Target, a CAP domain-containing protein from Hymenobacter: MKFLPLLVLVLFSTLTQASAPALTATRAAWTDVRATSTLLQQLNSYRRRSGLPPLVLSETACRAARLQAAYNLTHHTHGHYHPQYATPRERLMAVGHHFEKASGFVSYGFENCVRFRGMRAKDLRSIEEQILRAYQQSPKHNAALLDPNPTKVGIATLYDGDELQNSIVFCI

Starting binder, an antibody Fv: VH: EVQLQQSGTVLARPGASVKMSCEASGYNLTSNKMHWVKQRPGQGLEWIGAIDLSDGRTSYIQKFKGKAKLTAVTSTTSVYMELSSLTNEDSAVYYCTLYVSELDEGYWGQGTLVTVSA VL: EIVLTQSPVTLSVTPGDSVSLSCRASRDVEVFLHWFQQTSHESPRLLIKYISELDSGIPSRFSGSGSGTDFTLSINSVETEDFGMYFCQQTFGSPYTFGGGTKLEIK

Predicted starting complex, target first:
């Protein structure tokens, strides 16, 4: 009789804890909570109150945001680290984002990331306000929301039943 | 709901060009890319390229560079694809498709059948 | 160009069977792997996005899983309307590419 019934590497029969990280729990365990439209509206309302033009949603920026949010959620970490695409600019380039030309040297994008743990489904009903408030209460993240240089934004908000990860990518 | 309406069936001769359209309705799609896909009878799906609806920039798979040309009318959700120097290999159904990030949903047009015959 | 290889090419089953369809990418596509269904002569429709997220209105008998380069579409208890073609697609890198498809047919 085996003492480690989870030793099996086959998808659902078990096999070993010595294998790669949680094979069945990675990437396949999360869903998009569909917060993008509402969060964009709230972000642009906040920017307007501060005298800034609205940001335009970019599909490629949303994919760059999802690349980081999915990494963070899968590995239960937070921040801007990614082993293959270390910066928001690299993530934008990887997904094929076209950077508009700007006067002077302004390349790239930058990013806000936030993690919430212990989230129940009922807590998601106000998630957009919670995310925006969390960024507003952090001076560095708030400065990113109100940066006058970006013209475009990408948003991803992912949830695995307990942890929620948001990434907002600001770019040109 | 978003709908993608494509132009009707085209019968063309080898060497000619054809221009087909895809019009999106039911939502404001200013930040989206329209993608084009080819499907020959009994075969799989082949990505041709995409056009960014905000600025008209295009990208193509290498096989279709010089064969397909995507254009969009500024301030509308209408996209056009022109296929040039038609051969029998161009006989296919051509789909437009897009993913609406704001809605987290994907949409496909009904397809345009192009038949190239002598 | 990222190549997607689907297997099997054809899968013959009886309604009520459960099946799994495979898609393998030539390199890591992160989370940007999607599945489309095409029944009869209709347009393809988005079935599953980002590996495992069901598109709106898709029955829960469909599920997706995988990571890195190996992905699976599963159908629990195949229904008559499920017969047709299934394609995977990657949108990680341009050009975007499709797999060759798996035909799900009645035995």
């Amino acid at each position: 009789m085996k003492f480690l019934p989870l030793l099996v590497l086959v998808l659902f029969s078990t096999l070993t804890q010595a294998s790669a990280p949680a094979l069945t729990a990675t990437r396949a365990a999360w869903t998009d909570v569909r917060a993008t439209s509402t969060l964009l509206q709230q972000l642009n309302s906040y920017r307007r109150r501060s005298g800034l033009p609205p940001l335009v949603l970019s599909e490629t920026a949303c994919r760059a945001a999802r690349l980081q949010a999915a990494y963070n959620l899968t590995h239960h970490t937070h921040g801007h680290y990614h082993p293959q695409y270390a910066t928001p600019r690299e993530r934008l380039m990887a997904v094929g984002h076209h950077f508009e030309k700007a006067s002077g040297f302004v390349s790239y994008g930058f990013e806000n990331c936030v993690r919430f743990r212990g989230m129940r489904a009922k807590d998601l009903r106000s998630i957009e306000e919670q995310i925006l408030r969390a960024y507003q209460q952090s001076p560095k993240h708030n400065a990113a929301l109100l940066d006058p240089n970006p013209t475009k934004v990408g948003i991803a908000t992912l949830y695995d039943g307990d942890e929620l990860q948001n990434s907002i990518v600001f770019c040109i | 709901e978003v709908q993608l309406q494509q132009s009707g069936t085209v019968l063309a001769r080898p060497g000619a060009s054809v221009k087909m359209s895809c019009e999106a309705s039911g939502y404001n799609l200013t930040s989206n890319k329209m993608h084009w896909v080819k499907q020959r009878p009994g075969q799989g799906l082949e990505w041709i390229g995409a056009i960014d609806l905000s600025d008209g920039r295009t990208s193509y798979i290498q096989k279709f560079k010089g064969k397909a040309k995507l254009t969009a009318v500024t301030s509308t959700t209408s996209v056009y694809m022109e296929l040039s120097s038609l051969t029998n290999e161009d006989s296919a159904v051509y789909y437009c498709t897009l993913y609406v990030s704001e809605l987290d949903e994907g949409y496909w047009g009904q397809g345009t059948l192009v038949t190239v015959s002598a | 160009e990222i190549v997607l290889t689907q297997s099997p090419v054809t899968l013959s089953v009886t309604p009520g069977d459960s099946v799994s369809l495979s898609c393998r990418a030539s390199r890591d596509v992160e989370v940007f792997l999607h599945w489309f269904q095409q029944t009869s002569h209709e347009s393809p429709r988005l079935l599953i996005k980002y590996i495992s997220e069901l598109d709106s209105g898709i029955p829960s008998r469909f599920s997706g899983s995988g990571s890195g380069t190996d992905f699976t579409l599963s159908i629990n208890s195949v229904e008559t309307e499920d017969f047709g073609m299934y394609f995977c697609q990657q949108t990680f890198g341009s050009p975007y590419t499709f797999g060759g498809g798996t035909k799900l047919e009645i035995k």

The site joins a helical face bearing Arg63, Arg66 and Leu67 to loops bearing Trp30, Leu57, Tyr85 and His98. Target residues have no prefix, while H: and L: mark the antibody's heavy and light chains, each numbered sequentially. All structures and binding outcomes here are in silico predictions, not measurements. Each mutant is made from, and compared with, the best design so far, called the reference.

## Mutant 1

Changing L:glutamate 53 to leucine and L:phenylalanine 92 to leucine is predicted to hurt binding. In the reference, L:Glu53 forms a salt bridge with Arg66, and L:Phe92 rests against Leu67 and Tyr85. The mutant cannot be placed reliably, so the lost charge pair is only a possible cause.

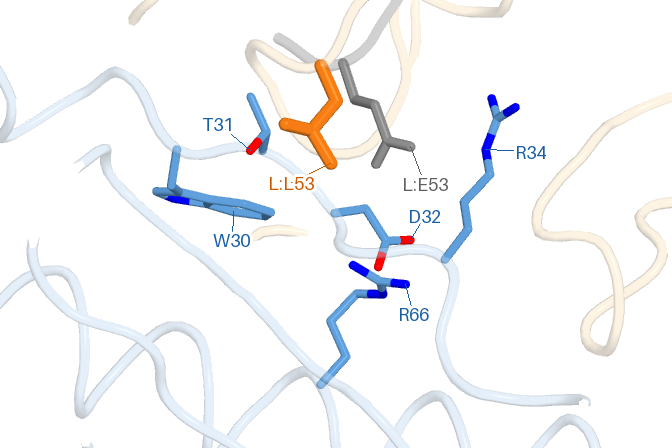
The L:Glu53 to leucine swap near Asp32 and Arg66, with old side chains gray, new ones orange and target residues blue. Only one of the repeated predictions is pictured each time, with dashes for its possible hydrogen bonds; a bond that most other predictions lack is treated as absent in the text.

## Mutant 2

The modeled complex suggests that H:arginine 57 to threonine with H:serine 101 to tyrosine greatly loosens binding. H:Arg57 lies against His98, while H:Ser101 grazes Leu57 and Cys62. The new pose is uncertain, but a tyrosine ring may be too bulky here.

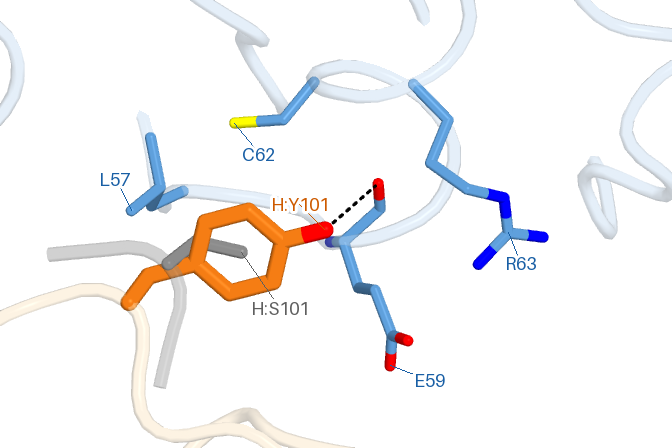
H:Ser101 to tyrosine, beside Leu57, Glu59 and Cys62.

## Mutant 3

With H:arginine 57 to alanine, H:glutamate 102 to threonine, H:aspartate 104 to proline and L:tyrosine 96 to lysine, the predicted interaction loses much of its strength. No dependable pose emerges. Proline cannot reproduce the salt bridges from H:Asp104 to Arg34 and Arg66, and lysine may repel Arg63, which L:Tyr96 hydrogen-bonds.

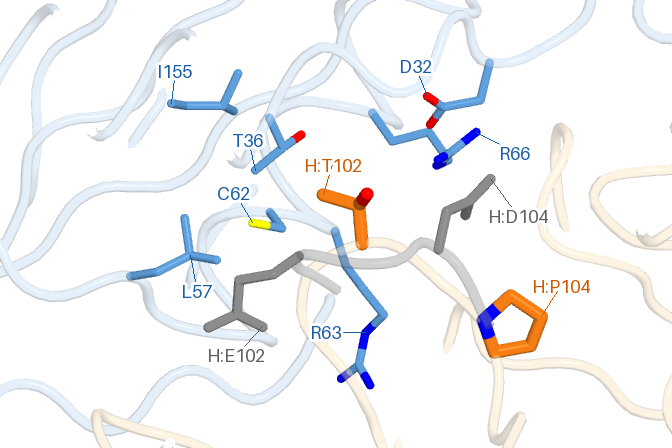
H:Glu102 to threonine and H:Asp104 to proline, overlaid on the reference pose near Leu57 and Arg66.

## Mutant 4

For H:tyrosine 99 to phenylalanine, L:glutamate 30 to aspartate, L:tyrosine 50 to phenylalanine and L:glycine 93 to valine, the model gives severely impaired binding. In the reference, L:Glu30 pairs with Arg27 and L:Tyr50 lies against Trp30 and Arg66, while the other two residues make little contact. With the mutant's pose unresolved, the cause is unclear.

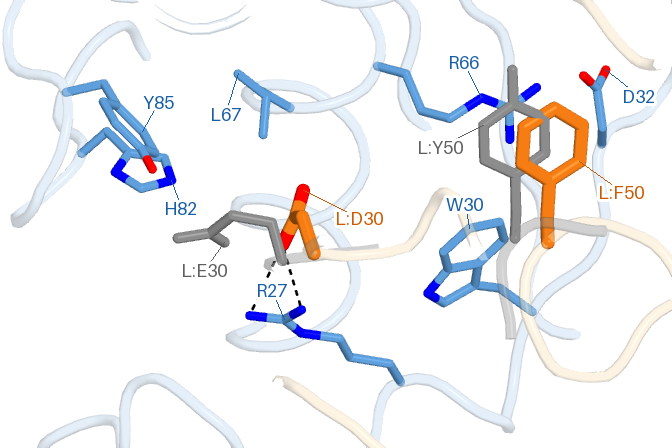
L:Glu30 to aspartate and L:Tyr50 to phenylalanine, with Arg27, Trp30 and Arg66.

## Mutant 5

Swapping H:tyrosine 99 to serine and L:phenylalanine 32 to arginine is expected to hurt binding badly. H:Tyr99 only brushes Glu59, but L:Phe32 nestles against Arg63, Leu67 and Val95. The mutant's placement is unreliable, though a positive charge seems ill suited to two nonpolar neighbors and an arginine.

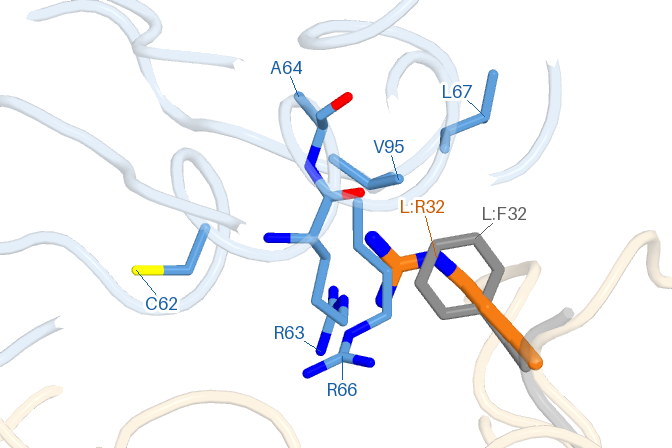
L:Phe32 to arginine, overlaid on the reference pose beside Arg63, Leu67 and Val95.

## Mutant 6

Modeling suggests that H:serine 101 to aspartate with H:glutamate 102 to tyrosine loosens binding sharply. Both CDR-H3 positions border Leu57, and H:Ser101 also approaches Glu59. An aspartate might repel that glutamate, but there is no trustworthy pose to confirm it.

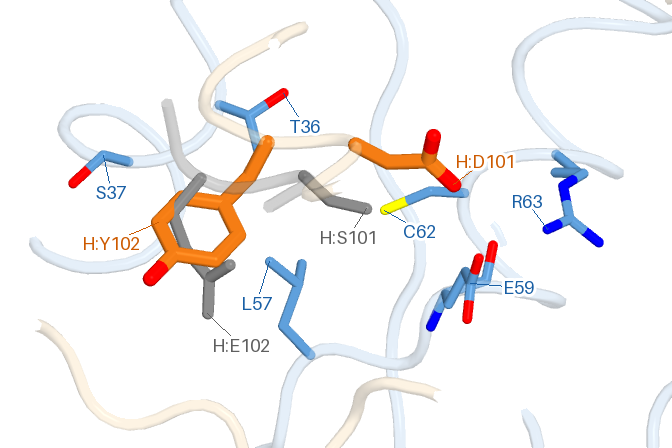
H:Ser101 to aspartate and H:Glu102 to tyrosine, near Leu57 and Glu59.

## Mutant 7

The variant with L:arginine 27 to tyrosine, L:glutamate 30 to glutamine, L:phenylalanine 92 to leucine and L:proline 95 to alanine gains predicted strength over the reference. L:Gln30 gives up the salt bridge to Arg27, instead hydrogen-bonding to His82 and Gln84 and leaning on Tyr85. Its amide can both donate and accept hydrogen bonds, which plausibly suits this polar loop.

L:Tyr27 now skims Gln84 and Tyr85, L:Leu92 touches the target more lightly than phenylalanine does, and position 95 still makes no steady contact. The backbone of L:Gly93 gains a hydrogen bond to that of Ala94. All four swaps carry forward, including the L:Leu92 also present in mutant 1.

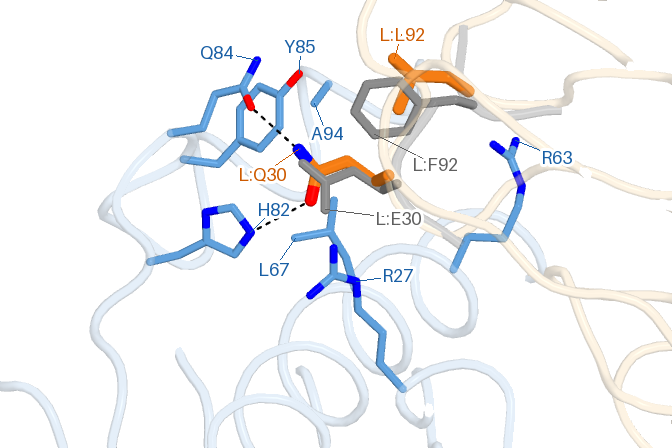
L:Glu30 to glutamine and L:Phe92 to leucine, with His82, Gln84 and Tyr85.

## Mutant 8

For L:serine 52 to leucine and L:serine 94 to asparagine, the model indicates improved binding. Both serines barely reach the target. L:Leu52 now packs against Ala29 and Trp30, a natural match for a nonpolar side chain, and L:Asn94 settles against Gly96. Either added contact could explain the gain, and both swaps are kept.

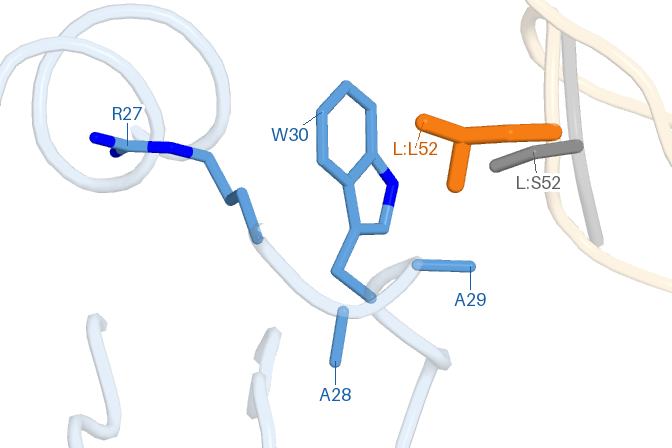
L:Ser52 to leucine, beside Ala29 and Trp30.

## Mutant 9

Changing H:serine 101 to threonine and L:tyrosine 96 to tryptophan is predicted to help binding. Threonine's extra methyl group appears to turn a glancing touch into packing against Leu57 and Cys62. L:Trp96 loses the tyrosine's hydrogen bond to Arg63 and makes no steady contact. Elsewhere, L:Tyr27 gains a hydrogen bond to Tyr85 and L:Phe32 leaves Val95. This mutant becomes the reference.

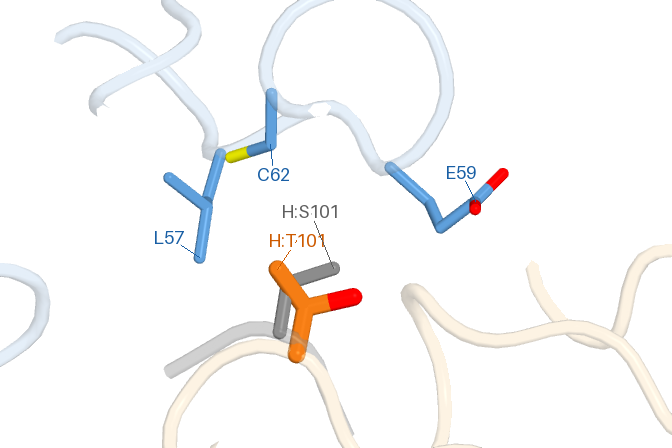
H:Ser101 to threonine, with Leu57, Glu59 and Cys62.

## Mutant 10

The modeled complex suggests that H:glutamate 102 to leucine, L:aspartate 28 to asparagine, L:tyrosine 50 to arginine and L:asparagine 94 to histidine together loosen binding greatly. L:Arg50 sets a like charge against Arg66, and L:His94 lacks the asparagine's hydrogen bonds to Arg63 and the Gly96 backbone. The pose shifts, and L:Gln30 loses its bond to His82. These costs apparently outweigh new packing between H:Leu102 and Ser37.

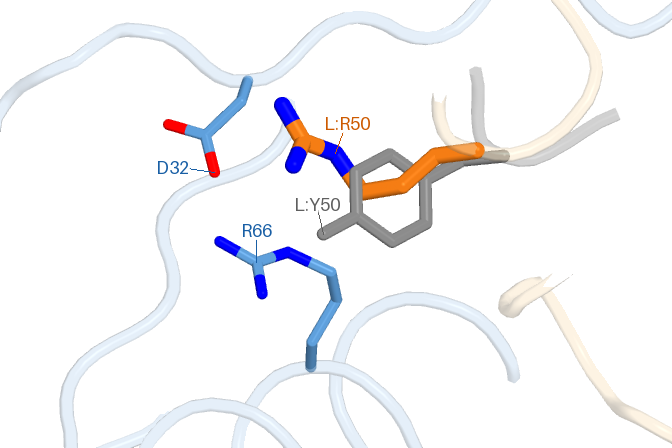
L:Tyr50 to arginine, near Asp32 and Arg66.

## Mutant 11

With L:threonine 91 to lysine and L:glycine 93 to aspartate, the computed interaction loses strength against the reference. Both CDR-L3 positions originally hydrogen-bond to Arg63 through their backbones. L:Lys91 keeps its bond, but L:Asp93 loses glycine's and lies against Val95, probably a poor partner for a carboxylate.

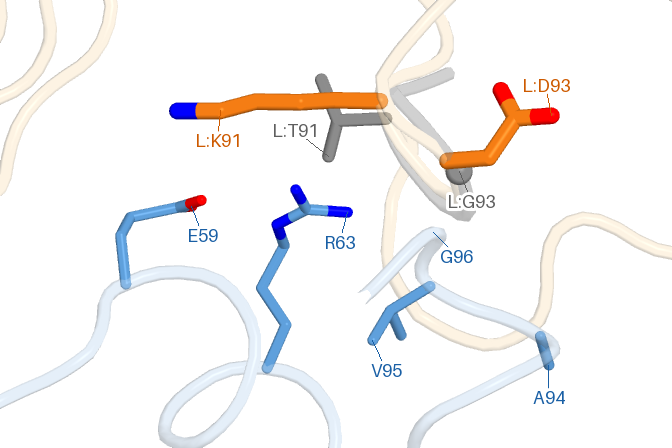
L:Thr91 to lysine and L:Gly93 to aspartate, around Arg63 and Val95.

## Mutant 12

For L:threonine 91 to proline and L:glycine 93 to glutamine, the model gives heavily impaired binding. Both positions lose their backbone bonds to Arg63, and a new hydrogen bond from H:Arg57 to His98 does not compensate. Adding a rigid proline while removing a flexible glycine may reshape the loop.

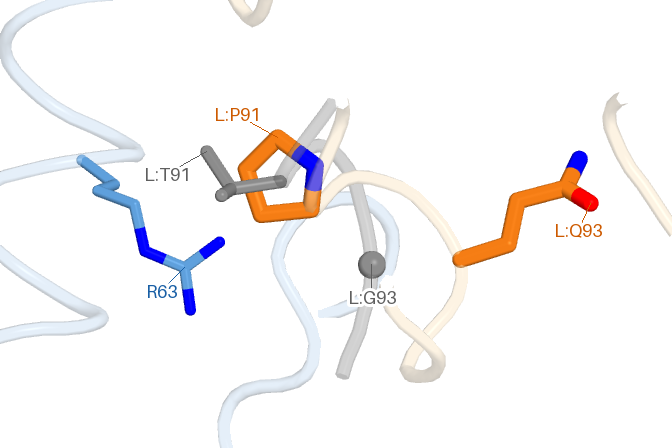
L:Thr91 to proline and L:Gly93 to glutamine near Arg63, with the old binder overlaid on the new pose.

## Mutant 13

Swapping H:arginine 57 to tyrosine and H:aspartate 104 to tryptophan is expected to hurt binding. H:Tyr57 preserves the packing on His98. H:Trp104 lies against Asp32 and Arg34, removing a like-charge pairing with Asp32 but also the salt bridge to Arg66. That lost bridge is a likely cost, as is the loss of L:Gly93's bond to Arg63.

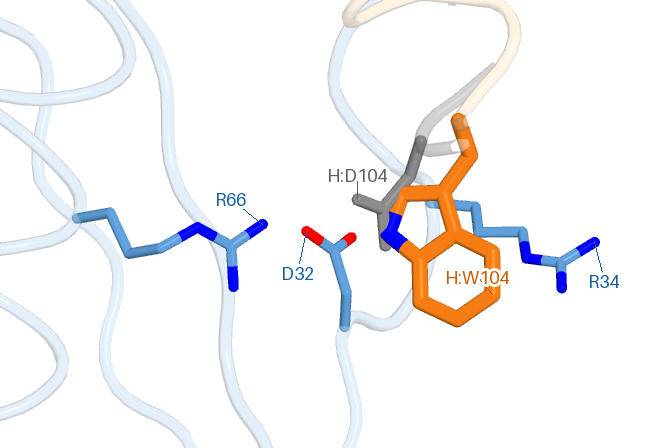
H:Asp104 to tryptophan, with Asp32, Arg34 and Arg66.

## Mutant 14

Modeling suggests that L:tyrosine 50 to isoleucine with L:threonine 91 to valine loosens binding substantially. L:Ile50 still meets Arg66 and adds Trp30, and L:Val91 retains the backbone bond to Arg63, although L:Gln30 slips off Leu67. The contacts do not explain so large a drop.

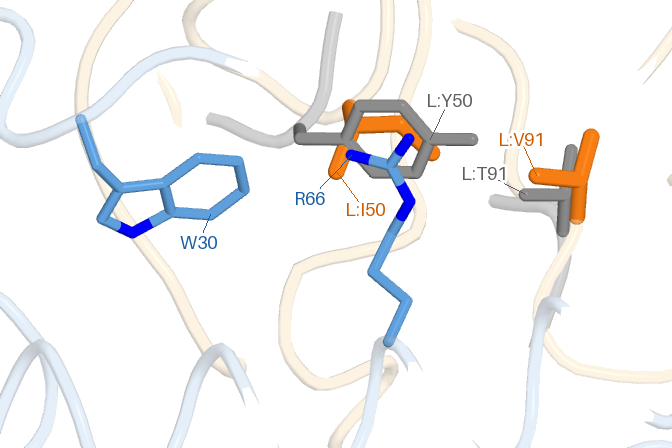
L:Tyr50 to isoleucine and L:Thr91 to valine, with Trp30 and Arg66.

## Mutant 15

The variant with H:aspartate 104 to glutamate and L:phenylalanine 32 to leucine loses much predicted strength. The longer H:Glu104 stays near Asp32 yet misses the salt bridge to Arg66, so keeping the charge seems insufficient. L:Leu32 still touches Arg63 and Leu67, but hydrogen bonds disappear from L:Tyr27 to Tyr85, L:Leu92 to Arg63 and L:Asn94 to Gly96.

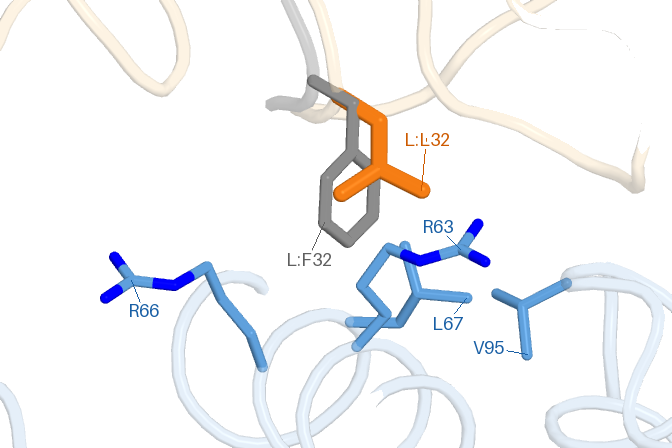
L:Phe32 to leucine, among Arg63, Arg66 and Leu67.

## Mutant 16

For H:serine 31 to isoleucine and L:phenylalanine 32 to tyrosine, the model indicates greatly impaired binding. H:Ile31 adds packing on Leu57. L:Tyr32 hydrogen-bonds to the Arg63 backbone but trades Leu67 for Arg66, while L:Leu52 comes off Trp30. The lost nonpolar contacts may matter more than the new ones.

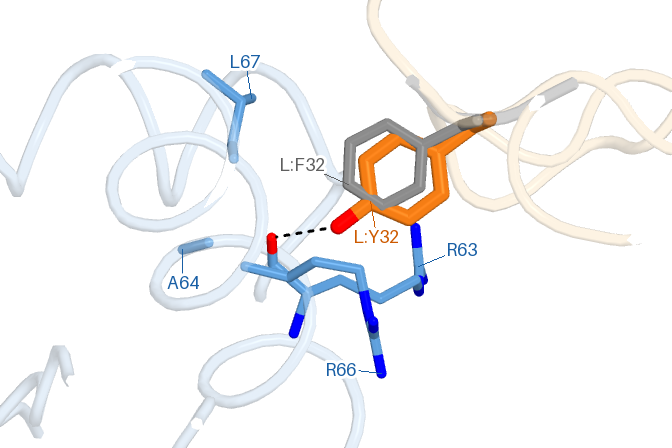
L:Phe32 to tyrosine, with Arg63, Arg66 and Leu67.

## Mutant 17

Changing L:glycine 93 to tryptophan and L:asparagine 94 to leucine is predicted to hurt binding severely. Both positions lose their hydrogen bonds, with L:Trp93 merely grazing Tyr85 and Ala94 and L:Leu94 finding no steady partner. The pose shifts, and L:Leu92 also releases Arg63. Bulky nonpolar groups appear to dismantle this polar network.

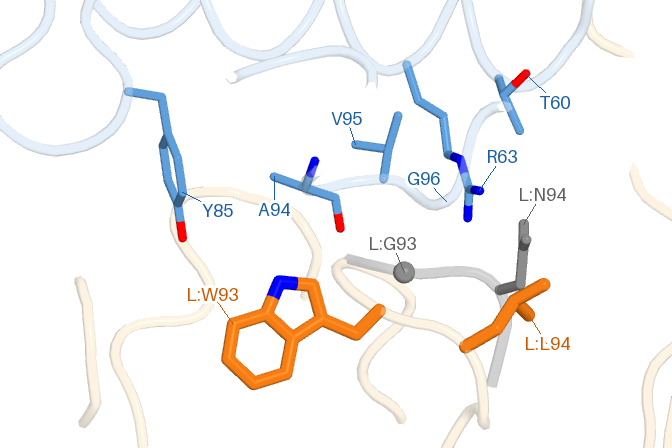
L:Gly93 to tryptophan and L:Asn94 to leucine, near Arg63, Ala94 and Gly96.

## What the target favors

The best design is mutant 9, which also carries the swaps of mutants 7 and 8. Its interface is modeled with confidence, and its predicted binding is far better than that of the starting antibody.

Final sequence: VH: EVQLQQSGTVLARPGASVKMSCEASGYNLTSNKMHWVKQRPGQGLEWIGAIDLSDGRTSYIQKFKGKAKLTAVTSTTSVYMELSSLTNEDSAVYYCTLYVTELDEGYWGQGTLVTVSA VL: EIVLTQSPVTLSVTPGDSVSLSCRASYDVQVFLHWFQQTSHESPRLLIKYILELDSGIPSRFSGSGSGTDFTLSINSVETEDFGMYFCQQTLGNAWTFGGGTKLEIK

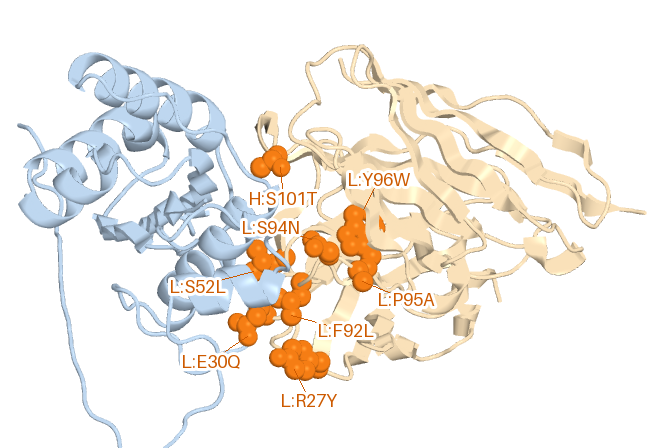
The final complex, with the target pale blue, the binder pale orange and the changed side chains as orange spheres.

Because the swaps come in groups, the preference at any single position is an inference. The predictions favor a CDR-L3 that holds Arg63 through the backbones of L:Thr91, L:Leu92 and L:Gly93, with L:Asn94 bonding to both Arg63 and Gly96. Beside it, they favor a plain aromatic ring at L:Phe32 against Arg63 and Leu67. Arg66 is best met by the ring of L:Tyr50 and the short acidic side chain of H:Asp104.

At the edges, the favored design offers neutral hydrogen-bonding groups, L:Gln30 and L:Tyr27, to the loop bearing His82, Gln84 and Tyr85. It places nonpolar L:Leu52 on Ala29 and Trp30, and compact H:Thr101 on Leu57 and Cys62.

The predictions argue against positive charges facing Arg63 or Arg66, bulk or negative charge at H:101, and any side chain in place of L:Gly93. Even conservative swaps at L:32, L:50 and H:104 appear only in mutants with weaker predicted binding. Added packing looks useful where it leaves the contacts around the two arginines largely in place.